# Editing a minibinder against CutA

The target is the divalent-cation tolerance protein CutA, from Bacteria candidate phyla.

Target sequence: MKLSVGYITAPTKAEAKQIVETLLAEGLIACATILPDAESYFVWKKELIKKKEAAIVIKTRTKNEEKIIQVVREIHSYECPCVVFWSLDYGNSDFLKWVDKNS

Starting binder sequence: GEIKPEVKVEVKDGKVYVTVKVSLGDKVVESRYVLDIATGKVIETYPPENEVFSFLLTFPVVKRNELVVVIIARSKDGQFKHWRLKYDLNQ

The predicted pose of the binder on its target:
């Protein structure tokens, strides 16, 4: 059983909901949490950029990662969206089994 | 009946006009969108007035001269369908 946490940002809560609902409908994620009042900071062309965004945390099977990236890139308003993952190695077993079964 | 989608796409003056109809038997729920093709911005939205489905989501995305229409619908009796439809907007 190999599981992942994914992190996706979106420019608005409305877009974050569209992404989450699409991924759920396609069976690609077990669940998601939307954090609607995120601030993103980065440097672009030597300038500090600050943006208000929504953050999305997903839990899924690791085998779904490439398809999730494909779907998000198709429906996200950004040309190069943030869609990244890390390994989900430990947690309560009932929940981890549920994630595996539902994604 | 069976959940069925219908998407009509018209390009005019740098805009795409999208009509999405989702039917269940003789009942139809319609939404419409106008988007600027060059920027992908949604200019106008006429959202569905959904009294037919227990869940309904429709939305368009325009990027790189391509339209993607997402449709997700669940009927009250549990039928569940989803589509991610793609259209080339090059003339």
């Amino acid at each position: 059983m190999k599981l992942s946490v994914g992190y996706i940002t979106a420019p608005t809560k409305a877009e974050a909901k569209q992404i989450v609902e699409t991924l759920l409908a396609e069976g690609l994620i077990a669940c998601a949490t939307i954090l609607p009042d995120a601030e993103s900071y980065f440097v672009w062309k030597k300038e500090l950029i600050k943006k208000k965004e929504a953050a999305i945390v997903i839990k899924t099977r690791t085998k779904n990662e490439e398809k999730i990236i494909q779907v998000v890139r198709e429906i996200h308003s950004y040309e190069c969206p943030c869609v990244v993952f890390w390994s989900l190695d430990y947690g309560n077993s009932d929940f981890l089994k549920w994630v595996d079964k539902n994604s | 009946g069976e959940i069925k989608p219908e998407v009509k796409v018209e390009v005019k003056d740098g805009k795409v006009y999208v009509t999405v109809k989702v039917s269940l038997g003789d009942k139809v729920v319609e939404s419409r969108y106008v988007l600027d093709i060059a920027t992908g911005k949604v200019i106008e939205t006429y959202p569905p007035e959904n009294e037919v489905f227990s869940f309904l989501l429709t939305f368009p995305v325009v990027k790189r001269n391509e339209l993607v229409v997402v449709i997700i619908a669940r009927s009250k009796d549990g039928q569940f369908k989803h589509w991610r439809l793609k259209y080339d907007l090059n003339q």

All structures and binding effects described here are predicted by computation, not measured.

## Variant 1

Carrying F59->L/F80->L, the binder is predicted to be severely impaired in binding relative to the starting design, which remains the running best. On binder strand 5, F59 lies against target Q18 and I75, whereas leucine reaches only Q18. On strand 7, F80 covers target A25, and leucine makes no steady contact. Binder L57 also loses target E21, though binder V70 gains target T22. The smaller side chains probably cannot cover the helical surface that the rings do.

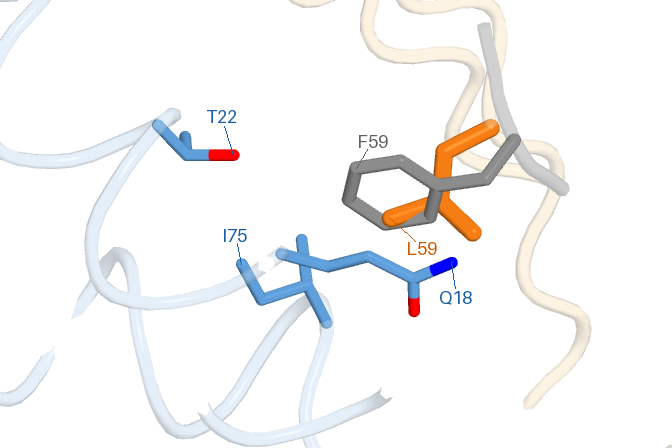
F59->L beside target Q18, T22 and I75, with the old side chain gray, the new one orange and target residues blue. Dashes in these pictures mark polar contacts in a single prediction; the text goes by what most predictions agree on, which may be fewer bonds.

## Variant 2

Note on S31->N/N65->M: the pair improves predicted affinity for the target. Binder position 31 is on strand 3 and position 65 is in a loop, and neither touches the target steadily before or after. The contacts do not explain the gain, and neither edit can be credited alone. Both are carried forward in the new running best.

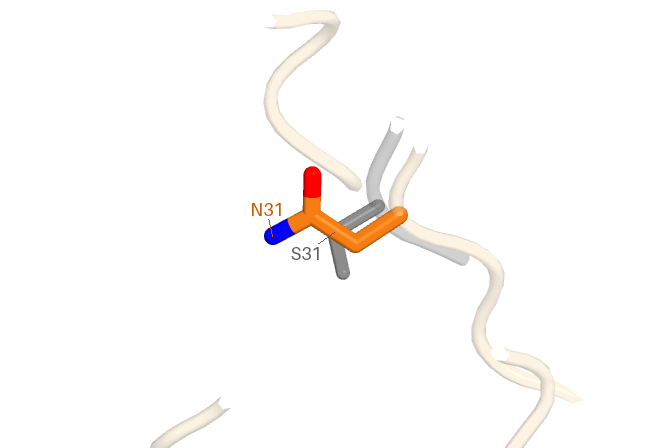
S31->N, with no target residue near enough to draw.

## Variant 3

Against the running best, I72->L/R84->V likely loses on binding by a wide margin. The variant cannot be placed on the target with confidence, so only the old contacts can be read. Binder I72, on strand 6, rests against target E21 and A25. Binder R84, on strand 7, forms salt bridges with target E26 and E74 and leans on V71, despite the like charge of K67 nearby. Valine has neither the charge nor the reach for those bridges, a plausible cause of the loss.

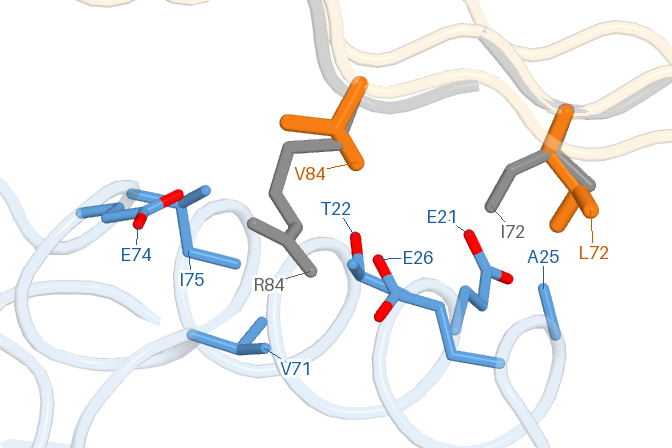
R84->V and I72->L laid onto the earlier pose, near target E21, A25, E26, V71 and E74.

## Variant 4

Carrying L57->N/I72->K, the binder is probably much weaker than the running best. Binder N57, on strand 5, trades leucine's contact with target E21 for a hydrogen bond to target Q18. K72 also bonds to Q18 and forms a salt bridge with E21, but leaves target A25. Binder H82 shifts its hydrogen bond from the A25 backbone to target E26. The new polar pairings may not repay the lost nonpolar contact and the cost of shedding water.

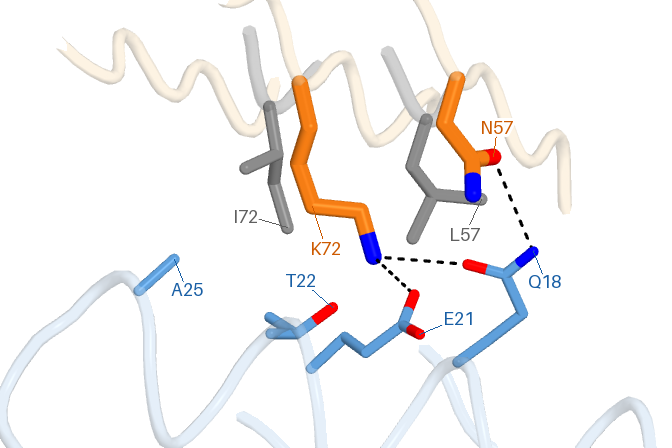
I72->K and L57->N with target Q18, E21, T22 and A25.

## Variant 5

With F59->V/R84->E, predicted binding is heavily impaired relative to the running best, and no reliable binding mode emerges. Valine is much smaller than the ring that spans target Q18 and I75. Glutamate reverses the charge at binder position 84, so in the earlier arrangement it would face target E26 and E74 with repulsion instead of attraction. Either change could be responsible.

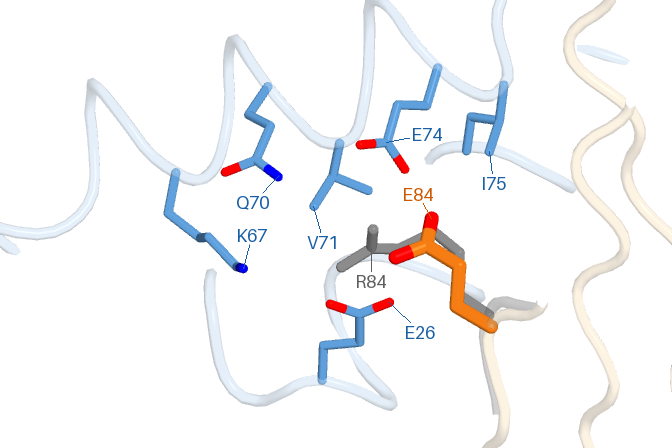
R84->E laid onto the earlier pose, among target E26, K67, V71 and E74.

## Variant 6

Note on F55->M/R84->M: the pair sharply weakens predicted affinity and leaves the binder's placement uncertain. Binder F55, on strand 5, lies against target E21, and methionine replaces its flat ring with a flexible chain. At position 84, methionine keeps much of arginine's length and could in principle touch target V71, but it cannot form salt bridges with target E26 and E74. Length alone may not be enough there.

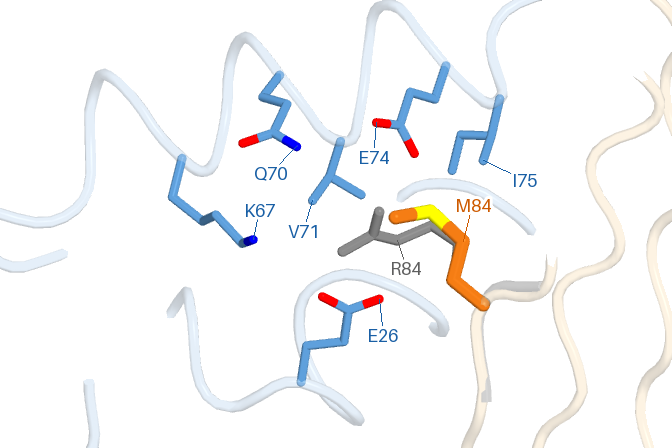
R84->M laid onto the earlier pose, near target E26, V71 and E74.

## Variant 7

Against the running best, P5->R/F55->H likely wins on binding. Binder position 5, on strand 1, has no steady target contact with either residue. H55 keeps a ring against target E21 and adds a hydrogen bond that phenylalanine cannot make. Binder L57 now also touches target Q18, while binder R64 comes near the like charge of target R73. The hydrogen bond is a reasonable explanation, although the edits are not tested separately. Both join the running best.

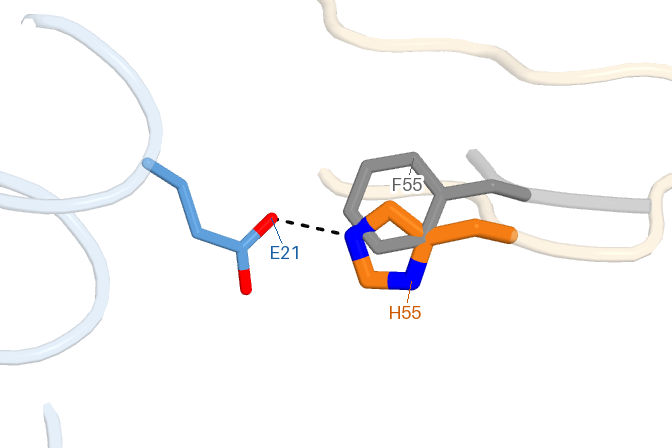
F55->H beside target E21.

## Variant 8

Carrying L57->T/K63->W, the binder is probably far weaker than the running best. Binder K63, on strand 5, donates hydrogen bonds to the backbone of target R73, H76 and Y78, where a helix ends and exposed carbonyls suit an ammonium group. Tryptophan gives these up and rests against target E79. T57 hydrogen-bonds to target E21 but loses leucine's packing with Q18 and E21, and binder H55 loses its own bond to E21. Relieving the closeness of binder R64 to target R73 apparently does not compensate.

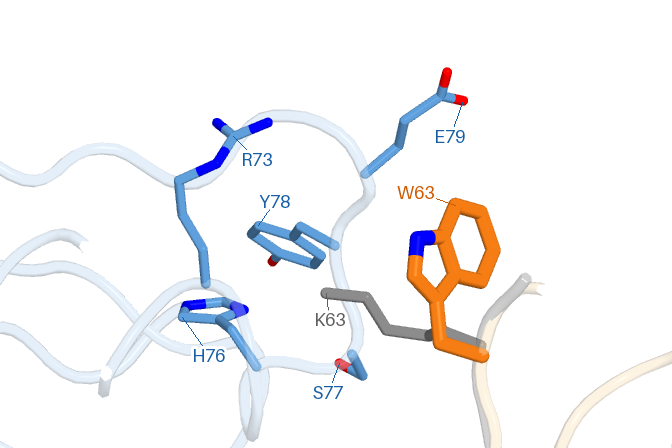
K63->W beside target R73, H76, S77, Y78 and E79.

## Variant 9

Carrying I72->V/H82->N, the binder is predicted to be impaired in binding relative to the running best. The shorter V72 keeps target A25 but no longer reaches E21. On binder strand 7, H82 hydrogen-bonds to the A25 backbone and touches both A25 and target E26, while asparagine retains only the side-on contact with A25. Binder V70 settles against target T22, but the two smaller residues seem to leave this patch less well filled.

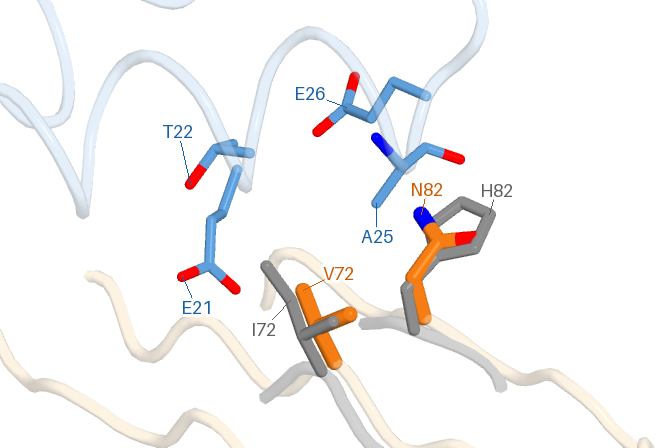
I72->V and H82->N with target E21, T22, A25 and E26.

## Variant 10

Note on L57->P/F59->H: computed affinity falls steeply, and the complex has no dependable arrangement. In the running best, these binder residues together cover target Q18, E21 and I75. Proline lacks a backbone NH and may distort strand 5. Histidine keeps a ring at position 59, but its polarity probably suits the nonpolar I75 less well than phenylalanine does.

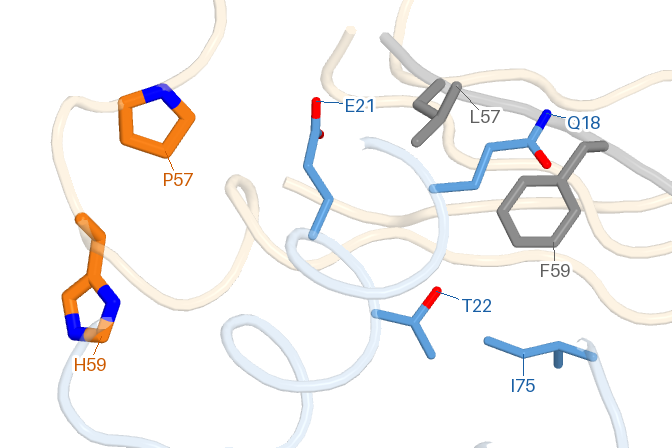
F59->H and L57->P laid onto the earlier pose, near target Q18, E21, T22 and I75.

## Variant 11

Against the running best, L57->F/R64->I likely loses heavily on binding, with the docking left unresolved. Binder R64 sits in the loop after strand 5 and forms a salt bridge with target E79. Isoleucine removes that attraction along with any repulsion from target R73. Phenylalanine at position 57 may be too bulky for leucine's place against target Q18 and E21. The two effects cannot be separated.

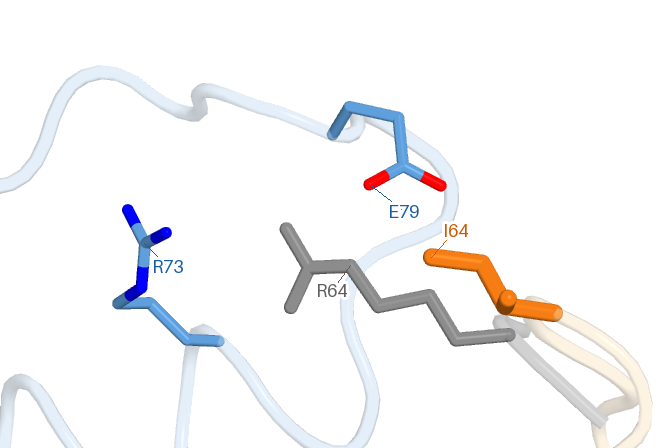
R64->I near target R73 and E79.

## Variant 12

Carrying I72->L/R84->Y, the binder is probably much weaker than the running best, and its position on the target is in doubt. Tyrosine offers bulk and a hydroxyl but no positive charge for target E26 and E74. Leucine branches differently from isoleucine, which could alter the fit against target E21 and A25. As in variant 3, it accompanies the loss of binder R84, so its own effect is unknown.

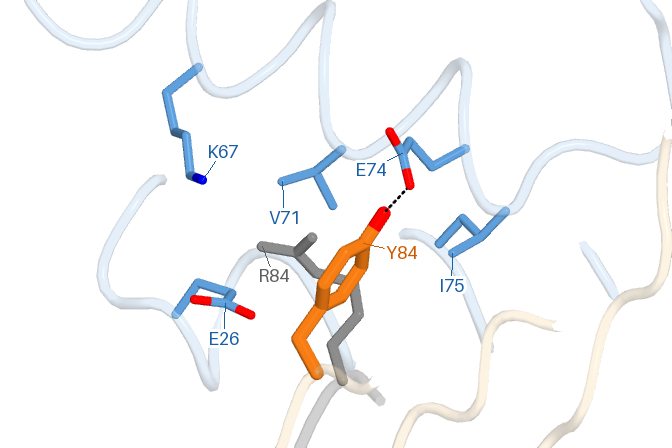
R84->Y among target E26, K67, V71, E74 and I75.

## Variant 13

With R64->D/R84->Q, modelled binding is severely impaired relative to the running best, and no trustworthy complex forms. Aspartate at binder position 64 might suit target R73, but it would repel the former partner, target E79. Glutamine at position 84 can donate hydrogen bonds but is neutral toward target E26 and E74. Losing both positive charges probably costs the binder its hold on these glutamates.

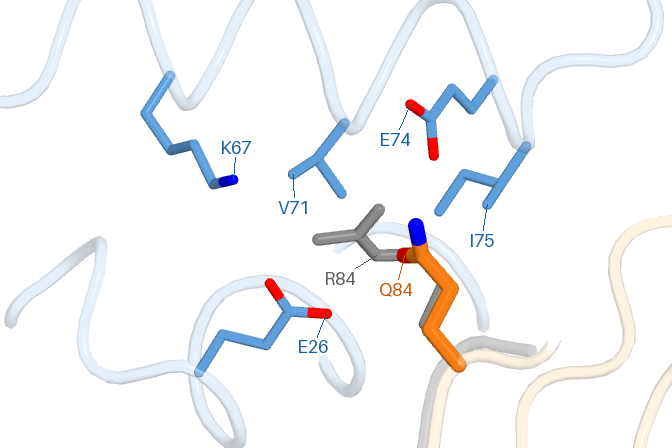
R84->Q laid onto the earlier pose, near target E26, V71 and E74.

## Variant 14

Note on I72->P/F80->H: the pair greatly weakens expected affinity, and the binding mode becomes unclear. Both original binder residues touch target A25, whose methyl group suits nonpolar neighbours. Proline may disrupt strand 6 as well as remove isoleucine's contact with target E21, and histidine makes the ring at position 80 more polar.

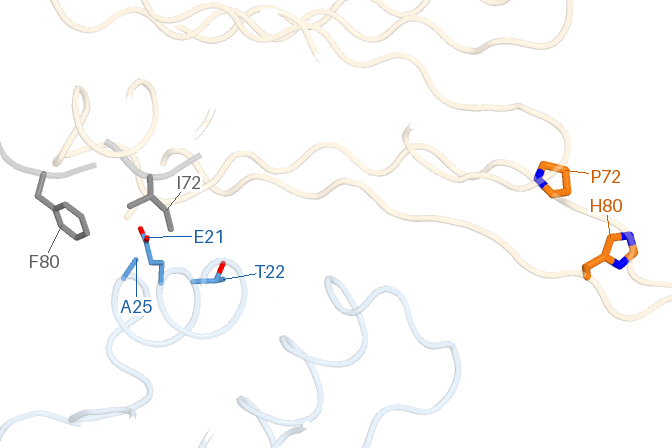
I72->P and F80->H laid onto the earlier pose, near target E21, T22 and A25.

## Variant 15

Against the running best, K63->A/R84->N likely loses on binding by a large margin, with no convincing placement on the target. Alanine cannot supply the hydrogen bonds that binder K63 makes to the backbone of target R73, H76 and Y78. Asparagine is short and uncharged, a poor substitute for the arginine between target E26 and E74. Separate polar anchors are removed together, and either loss could matter.

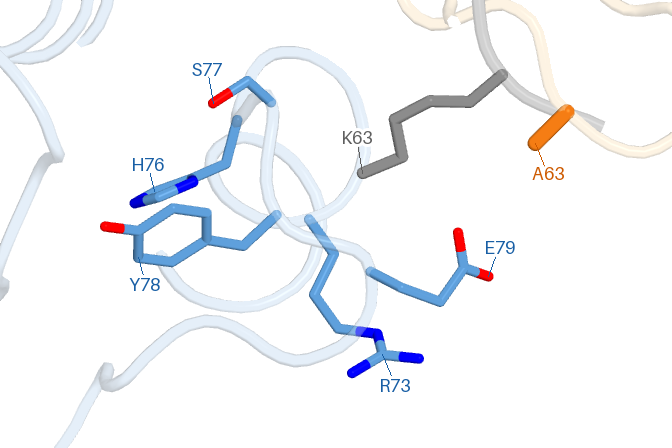
K63->A laid onto the earlier pose, beside target R73, H76 and Y78.

## Variant 16

Carrying H55->Y/V70->I, the binder is probably weaker than the running best. Binder V70, on strand 6, only grazes target T22 and I75, and isoleucine makes firmer contact with both. Y55 still hydrogen-bonds to target E21 but no longer lies against it, and binder L57 loses target Q18. The larger side chains may nudge strand 5 out of its fit, offsetting the added contact at position 70.

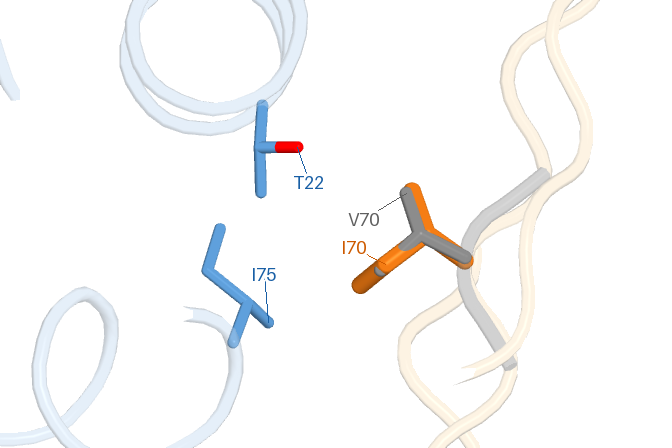
V70->I beside target T22 and I75.

## Variant 17

Carrying H55->R/V70->H, the binder is predicted to be strongly impaired in binding relative to the running best. R55 forms a salt bridge with target E21 in place of histidine's ring contact and hydrogen bond. H70 presses against target I75, putting a larger, polar group on a nonpolar residue. Binder H82 loses its bond to the backbone of target A25, and binder R84 moves from target V71 to lean on E74. These shifts suggest a disturbed fit that the new salt bridge does not redeem.

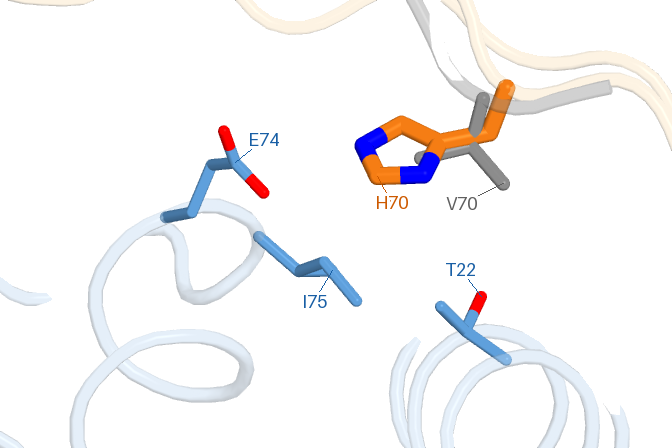
V70->H near target T22, E74 and I75.

## Variant 18

Note on V61->A/R84->K: the pair markedly weakens predicted affinity, and the binder cannot be reliably positioned. Binder V61, on strand 5, touches target I75, and alanine would reduce that cover. Lysine keeps the charge at position 84 but lacks the broad guanidinium group with which arginine engages both target E26 and E74. Charge alone may be insufficient, though the loss at position 61 could also explain the result.

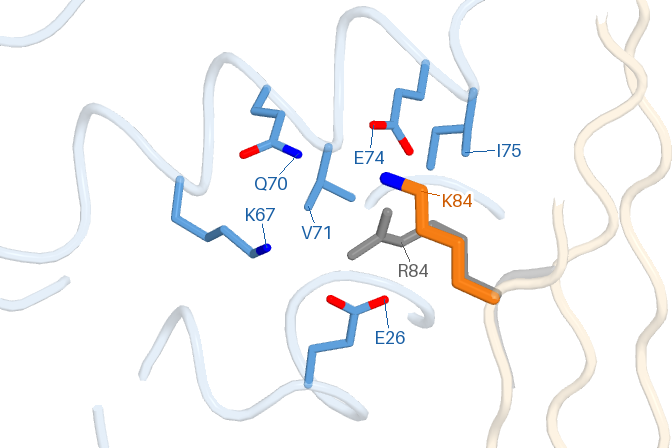
R84->K laid onto the earlier pose, among target E26, K67, V71 and E74.

## Variant 19

Against the running best, F59->N/V70->Q likely loses badly on binding, and the geometry of the complex is left uncertain. Binder F59 covers target Q18 and I75, while V70 lightly brushes target T22 and I75. Both replacements bring polar amides to the nonpolar surface of I75, where they would probably find few hydrogen-bond partners.

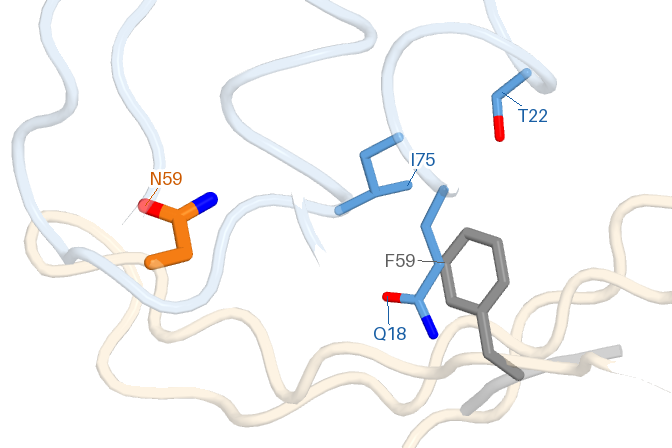
F59->N laid onto the earlier pose, near target Q18, T22 and I75.

## The overall best design

The overall best is variant 7, which carries P5->R/S31->N/F55->H/N65->M. It is predicted to bind far better than the starting design, and its interface is modelled with confidence. Of its edits, only F55->H touches the target steadily.

Final binder sequence: GEIKREVKVEVKDGKVYVTVKVSLGDKVVENRYVLDIATGKVIETYPPENEVFSHLLTFPVVKRMELVVVIIARSKDGQFKHWRLKYDLNQ

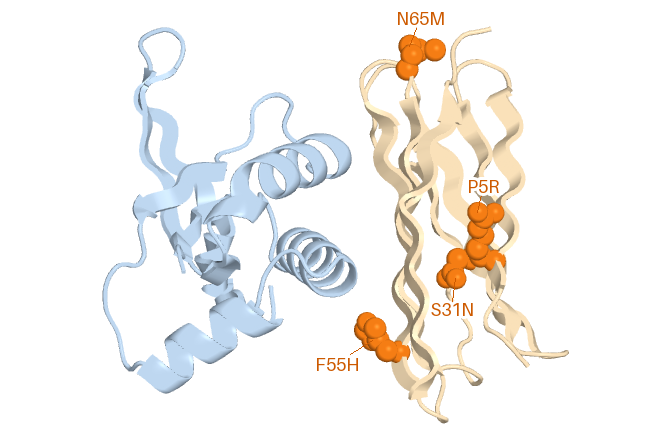
The whole final complex, with the target pale blue, the binder pale orange and side chains that differ from the start as orange spheres.

## What this target wants from a binder

The predictions favor binder strands 5 to 7 laid across the target's helices, with nonpolar contacts flanked by polar anchors. Because edits come in pairs, the preferences at single positions are inferences.

The favored nonpolar set is binder L57 against target Q18 and E21, F59 against Q18 and I75, V61 against I75, I72 against E21 and A25, and F80 against A25. Binder position 70 appears best left small and nonpolar. Histidine suits binder positions 55 and 82, where it both touches the target and hydrogen-bonds, to E21 and the A25 backbone respectively.

The predictions also favor long, positive side chains. Binder R84 bridges target E26 and E74, and every variant replacing it, even with lysine, loses a well-defined binding mode. Binder K63 bonds to the backbone of target R73, H76 and Y78, and binder R64 pairs with target E79. Binder K86 also pairs with target E74, though it is never edited.

The changes to avoid, as modelled, are removing or reversing those charges, shrinking the nonpolar residues or making them polar, and putting proline in the contacting strands. A new hydrogen bond or salt bridge is not expected to help when it displaces existing packing.